Target, the TonB C-terminal domain-containing protein from Stenotrophomonas: MLWMVMMAQAVAGDAGYPQAHAWAQRDEASLEPAAYTAMVDSMSEVGGAAFKRCMPTPAPQTLAAFTVVLQLDAQGRVVRTWREGEEAVARCVDAGFAGKTLFVPPKAPFYAAFEFQVEP

Starting binder: MINLSFDLYVVEEGDIKYLQVDVEIYEDGRLILAFTLEPRVFKDVEKKKEKKRKKVEKVIDKHDGIENPDDFSLGDLIGDLLFNFGSKKIVVK

Backbone model:
């Protein structure tokens, strides 16, 4: 009974944010150190450029947390995203990853997460 | 793994209003560098990170000295730190 529920988990096409985020945690944890560094460096270049474009000056009075999960193909191209966070900066940064090429992952599809957190 | 942490304060003194930004840089969960913009304060928690310290000094020089909080670009600061340190996780306090 329980294993049948686990087997019914969505394929990537049907997946929501929680599943995609879990896949990102799994895939990131599987990386060798050099690959992990390559993932982070490429993600930081794209995410950094997105923050420069997307964050207004001055920043919004109330900042909201967000996370973007990226699906990479075999060439490292972002082919799909999931986002937790509905504010303008979150939506803009999410869009900033679309179609970008990151590191070449060790498998495809590969999932990775870019996180912006706000502590109370 | 590098994590960036930001703490922002609007400080008011009479008619003067300025933004204080405290930045902490963690490597593998350990604080390795900390600095403050307006007024500038630098705390080198791990001195053996000399090359990283020099990167931070360049970022400080670019972003420090903004007298009007409305002219401060948090996005440019985050972007420059991501470029120099690489991180997939940013925290604002």
């Amino acid at each position: 009974m329980l294993w049948m529920v686990m087997m019914a988990q969505a394929v990537a096409g049907d997946a929501g944010y929680p599943q995609a985020h879990a896949w990102a945690q799994r895939d990131e944890a599987s990386l060798e150190p050099a690959a992990y560094t390559a993932m982070v460096d490429s993600m930081s270049e794209v995410g950094g450029a997105a923050f420069k474009r997307c964050m207004p000056t001055p920043a919004p009075q109330t900042l909201a947390a967000f996370t973007v999960v990226l699906q990479l193909d075999a060439q490292g191209r972002v082919v799909r995203t999931w986002r937790e966070g509905e504010e303008a900066v979150a939506r803009c940064v999410d869009a900033g990853f679309a179609g970008k090429t990151l590191f070449v992952p060790p498998k495809a599809p590969f999932y990775a997460a870019f996180e912006f957190q706000v502590e109370p | 793994m590098i994590n960036l942490s930001f703490d922002l304060y609007v400080v008011e003194e009479g008619d003067i209003k300025y933004l204080q930004v405290d930045v902490e840089i963690y490597e593998d969960g350990r604080l390795i560098l900390a600095f403050t913009l307006e007024p500038r304060v630098f705390k080198d928690v791990e001195k053996k990170k000399e090359k990283k310290r020099k990167k931070v000094e360049k970022v400080i020089d670019k972003h420090d000295g903004i007298e009007n909080p409305d002219d401060f670009s948090l996005g440019d600061l985050i972007g420059d730190l991501l470029f120099n340190f690489g991180s997939k996780k940013i925290v604002v306090k």

All complex structures and binding effects described here were computed, not measured.

## Design 1: I90L

The replacement I90L, in the binder's fourth strand, was predicted to leave binding about the same. Leucine kept the backbone hydrogen bonds to target E115 and Q117 and the contact with F114, but lost F116, while binder L74 gained target M55. The strand pairing apparently tolerated a differently branched hydrophobic side chain. The starting binder remained the working design.

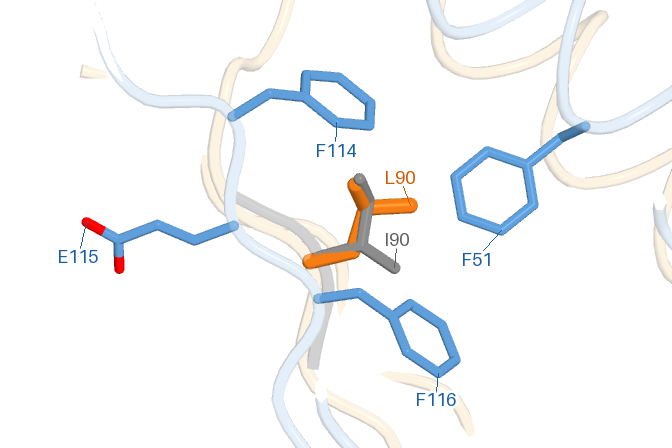
I90L beside target F51, F114, E115 and F116, with the old side chain in gray, the new one in orange and target residues in blue. In every panel, a dashed line is a polar contact in that particular model; the discussion ignores those that don't recur across predictions.

## Design 2: V92I

Further along that strand, V92I made little difference to expected affinity. The larger side chain still lay against target L63 and F116 and also reached V118, and binder I90 picked up target F51. These added hydrophobic contacts brought no clear benefit, so valine stayed.

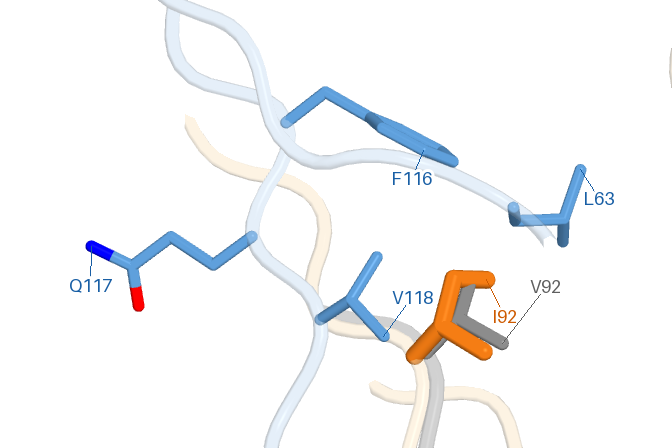
V92I with target L63, F116, Q117 and V118.

## Design 3: K62N, S73L, G79M

Together, K62N, S73L and G79M made the design far less likely to bind, by the model, which could not place it reliably on the target. K62N removed a positive charge near target K52, which should have eased repulsion, but S73L removed a hydroxyl from the loop position hydrogen-bonded to target T57. In the binder's second helix, G79 had grazed target G48 and K52, where methionine may not have fitted. The three effects could not be separated, and none of the replacements was kept.

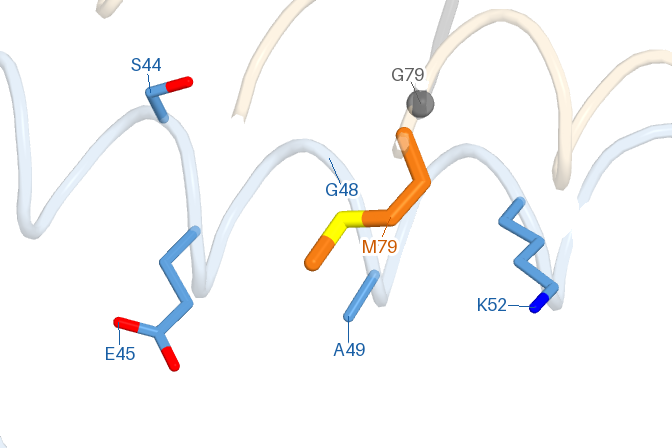
G79M with target S44, E45, G48, A49 and K52.

## Design 4: D80E, K88H, I90Q

Combining D80E, K88H and I90Q was predicted to impair binding severely, and the set was dropped. No dependable complex emerged. Glutamate preserved the charge that binder D80 had paired with target K52. However, a short, mostly neutral histidine was unlikely to reproduce the salt bridges from loop residue K88 to target E28 and E115, and glutamine put a polar group where I90 had met target F114 and F116. Either could have contributed.

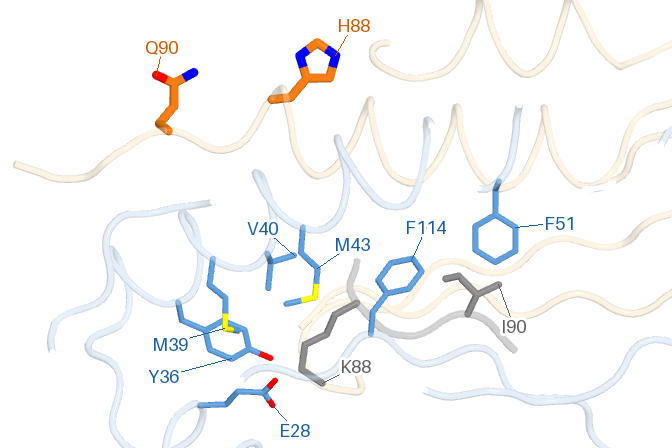
K88H and I90Q laid onto the working design's pose, with target E28, Y36, M39, V40, M43, F51 and F114.

## Design 5: D80Q, I90D, V91L

D80Q, I90D and V91L were expected to reduce affinity sharply, leaving the binder's placement uncertain. D80Q neutralized the partner of target K52, and V91L enlarged a side chain lying along target Q117 and E119. Burying aspartate against target F114 and F116 was plausibly the most costly change, although I90D was not tested alone. The working design was unchanged.

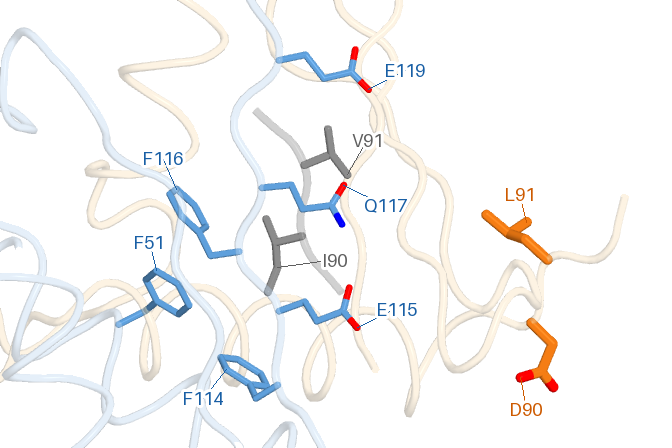
I90D and V91L overlaid on the working design's pose, with target F51, F114, F116, Q117 and E119.

## Design 6: S87D

By the model, S87D alone made binding much less likely, and it was discarded. This loop residue, just ahead of the binder's fourth strand, had formed a backbone hydrogen bond to target S44. Aspartate could in principle keep such a bond, so its charge or its effect on loop shape may have been responsible. Without a trustworthy structure, the cause stayed open.

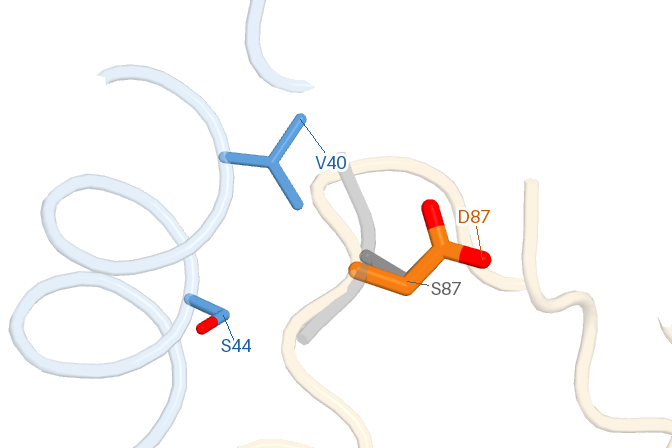
S87D with target V40 and S44.

## Design 7: G86E, I90R, V92Y

A large loss of affinity was expected from G86E, I90R and V92Y, and the model found no convincing arrangement for the complex. Glutamate replaced a loop glycine close to the target's acidic D41. Arginine brought charge to the site facing target F114 and F116, and tyrosine added bulk beside target L63. Repulsion, buried charge and crowding were all possible explanations. All three replacements were set aside.

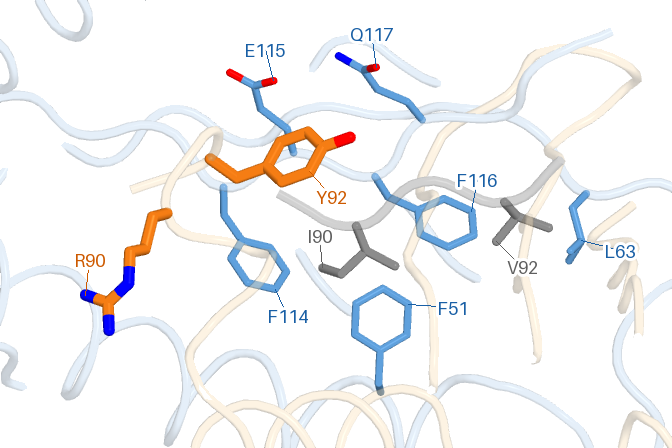
I90R and V92Y superimposed on the working design's pose, with target F51, L63, F114 and F116.

## Design 8: D71K

The charge reversal D71K was predicted to have no appreciable effect on binding. Both side chains only brushed target T57 from a binder loop, suggesting that charge mattered little at this edge of the interface. Aspartate was retained.

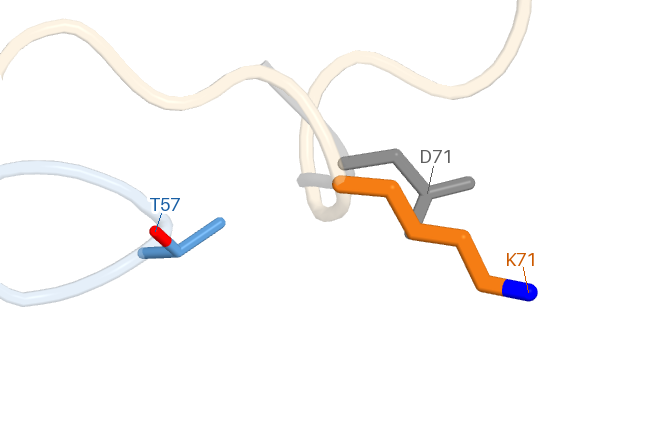
D71K with target T57.

## Design 9: I78L, L82P, K89R

With I78L, L82P and K89R, the design was far less likely to bind, by the model, and was not carried forward. Its position on the target was unresolved. In the binder's second helix, I78 had contacted target F51, and L82 had rested against target S44, G48 and F114. Proline lacks the backbone NH needed for helical hydrogen bonding, making L82P the likeliest cause. Contributions from I78L, or from K89R beside target E115 and Q117, could not be excluded.

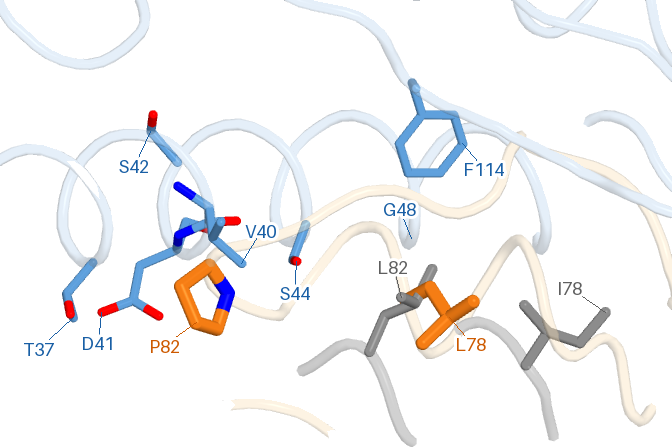
L82P and I78L laid onto the working design's pose, with target V40, D41, S44, G48 and F114.

## Design 10: S73T

The loop replacement S73T was predicted to impair binding. Threonine kept the hydrogen bond to target T57 but lost serine's close packing with that residue. Its extra methyl group may have hindered a snug fit, and serine stayed.

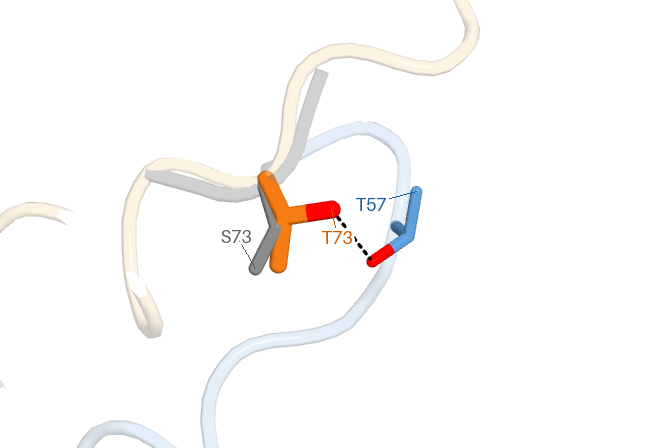
S73T with target T57.

## Design 11: L74M, K88R, K93H

Together, L74M, K88R and K93H were expected to enhance affinity greatly. In the binder's second helix, M74 kept target A59 and extended to M55. R88 retained the salt bridge to target E28 and the hydrogen bonds to the A113 and E115 backbones. It gave up the E115 salt bridge and packing with target E28, M39 and V40, but gained a hydrogen bond to Y36 and contact with M43. At the binder's C-terminus, H93 hydrogen-bonded to target E119, which lysine had simply lain against.

Elsewhere, binder L33 and F83 gained target L63 and E45, respectively, and the backbone hydrogen bond to target S44 passed from binder S87 to L82. Binder M1 lost target Y36, and I90 lost target F114. The spread of changes suggested that the binder had settled differently, and no single replacement could be credited. This became the working design.

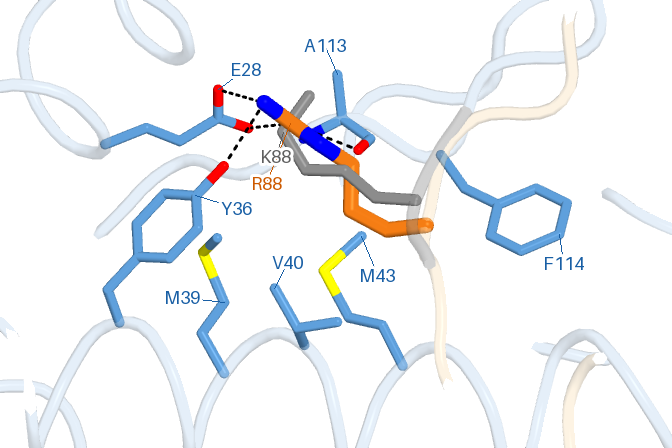
K88R with target E28, Y36, M39, V40, M43, A113 and F114.

## Design 12: F83P

In the binder's second helix, F83P was predicted to impair binding strongly and was rejected. Proline still touched target E45, and binder I90 regained target F114, but the neighboring binder L82 lost its backbone hydrogen bond to target S44. Distortion of the helix, along with removal of the aromatic ring, was a plausible cause.

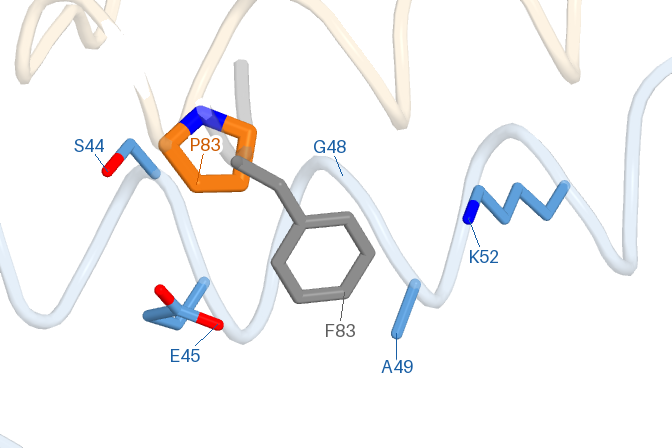
F83P with target S44, E45, G48, A49 and K52.

## Design 13: I90V

The I90V design was about as likely to bind as the working design, by the model. Valine preserved the strand pairing and the contact with target F116 but no longer reached F51. Binder R88 gained target V40, while L82 stopped packing against target S44. As with leucine, another aliphatic residue seemed sufficient here. Isoleucine was kept.

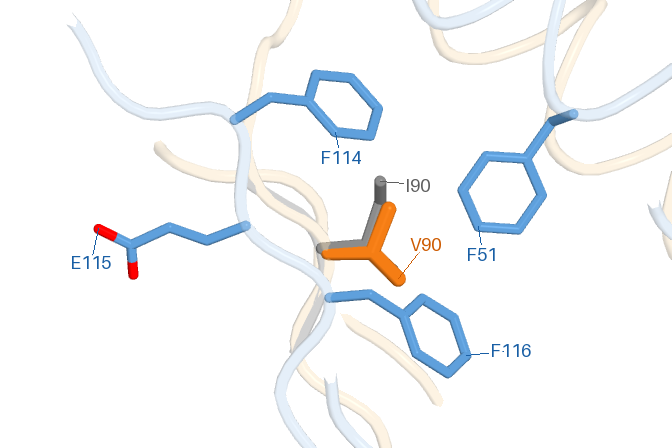
I90V with target F51, F114, E115 and F116.

## Design 14: R88K

The reversion R88K left expected affinity essentially unchanged. Lysine lost the hydrogen bond to target Y36 and added packing with E28, M39 and V40, while the E28 salt bridge, M43 contact and backbone bonds persisted. Arginine therefore appeared unnecessary for the large gain in design 11, though it remained in the working design.

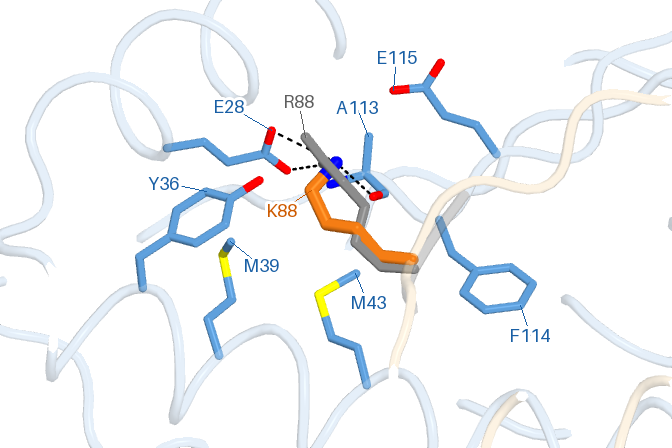
R88K with target E28, Y36, M39, M43, A113 and E115.

## Design 15: F72S, D76Q, R88L

F72S, D76Q and R88L were expected to reduce affinity drastically, and no reliable binding mode was found. Binder F72 had only skimmed target T57 and P58, as D76 had target K52. Leucine at 88 could supply neither the salt bridge to target E28 nor side-chain hydrogen bonds, which made it the leading, though unproven, explanation. None of the three was kept.

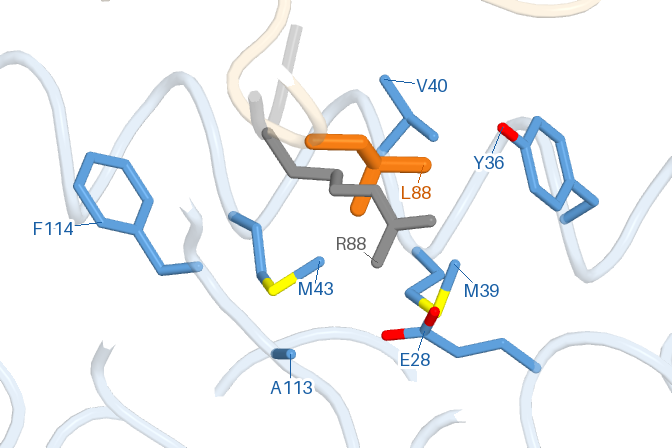
R88L with target E28, Y36, M39, V40, M43 and A113.

## Design 16: P39R

In the binder's third strand, P39R was predicted to improve binding. Proline had made no consistent contact with the target, whereas arginine formed a salt bridge with target D41. Binder F42 also gained target Y36, while M74 lost target M55. The new charge pair probably helped, and removing proline may also have suited the strand. The replacement was kept.

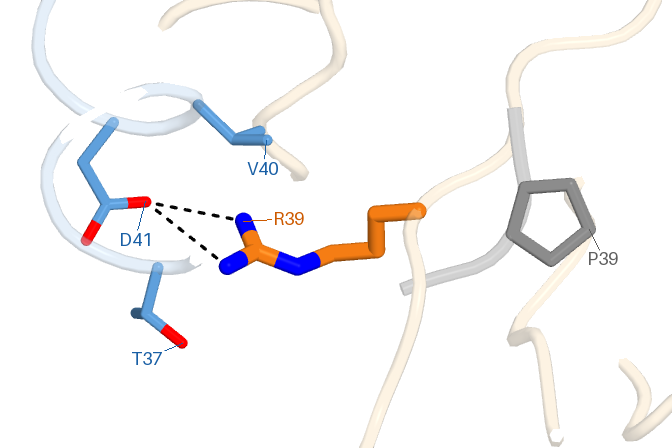
P39R with target T37, V40 and D41.

## What the predictions favored

The best design overall carried P39R, L74M, K88R and K93H, and was predicted to bind far better than the starting binder.

Final binder: MINLSFDLYVVEEGDIKYLQVDVEIYEDGRLILAFTLERRVFKDVEKKKEKKRKKVEKVIDKHDGIENPDDFSMGDLIGDLLFNFGSRKIVVH

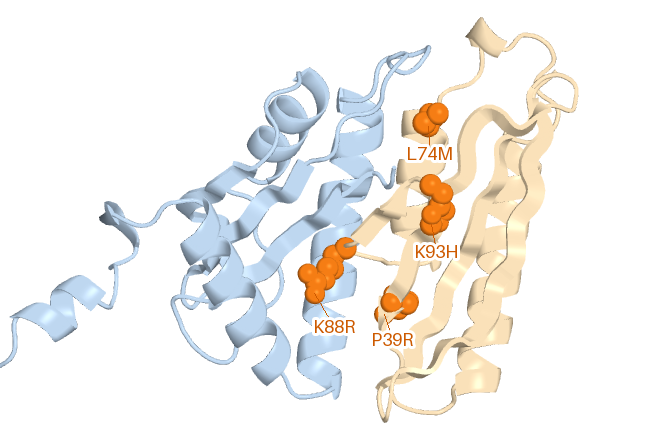
The final complex, with the target in pale blue, the binder in pale orange and side chains that differ from the start as orange spheres.

The predictions favored a binder strand whose residues 90 and 92 paired with the backbone of target E115, Q117 and E119, with aliphatic side chains facing the patch around F116. Isoleucine, leucine or valine served at 90, and valine or isoleucine at 92. Binder position 88 suited a long, positive side chain, lysine or arginine, reaching target E28.

They also favored an intact second helix, with hydrophobic I78, L82 and F83 against the target helix spanning S44 to K52, and acidic D80 opposite target K52. Around this core, the preferred binder residues were arginine at 39 for target D41, serine over threonine at 73, and M74 and H93, whose individual effects were not separated.

The clearest things to avoid were proline at binder 83 and aspartate at 87. Proline at 82, polar or charged residues at 90, loss of the charge at 88 and larger residues in place of G79 or G86 were also disfavored, but were seen only alongside other replacements.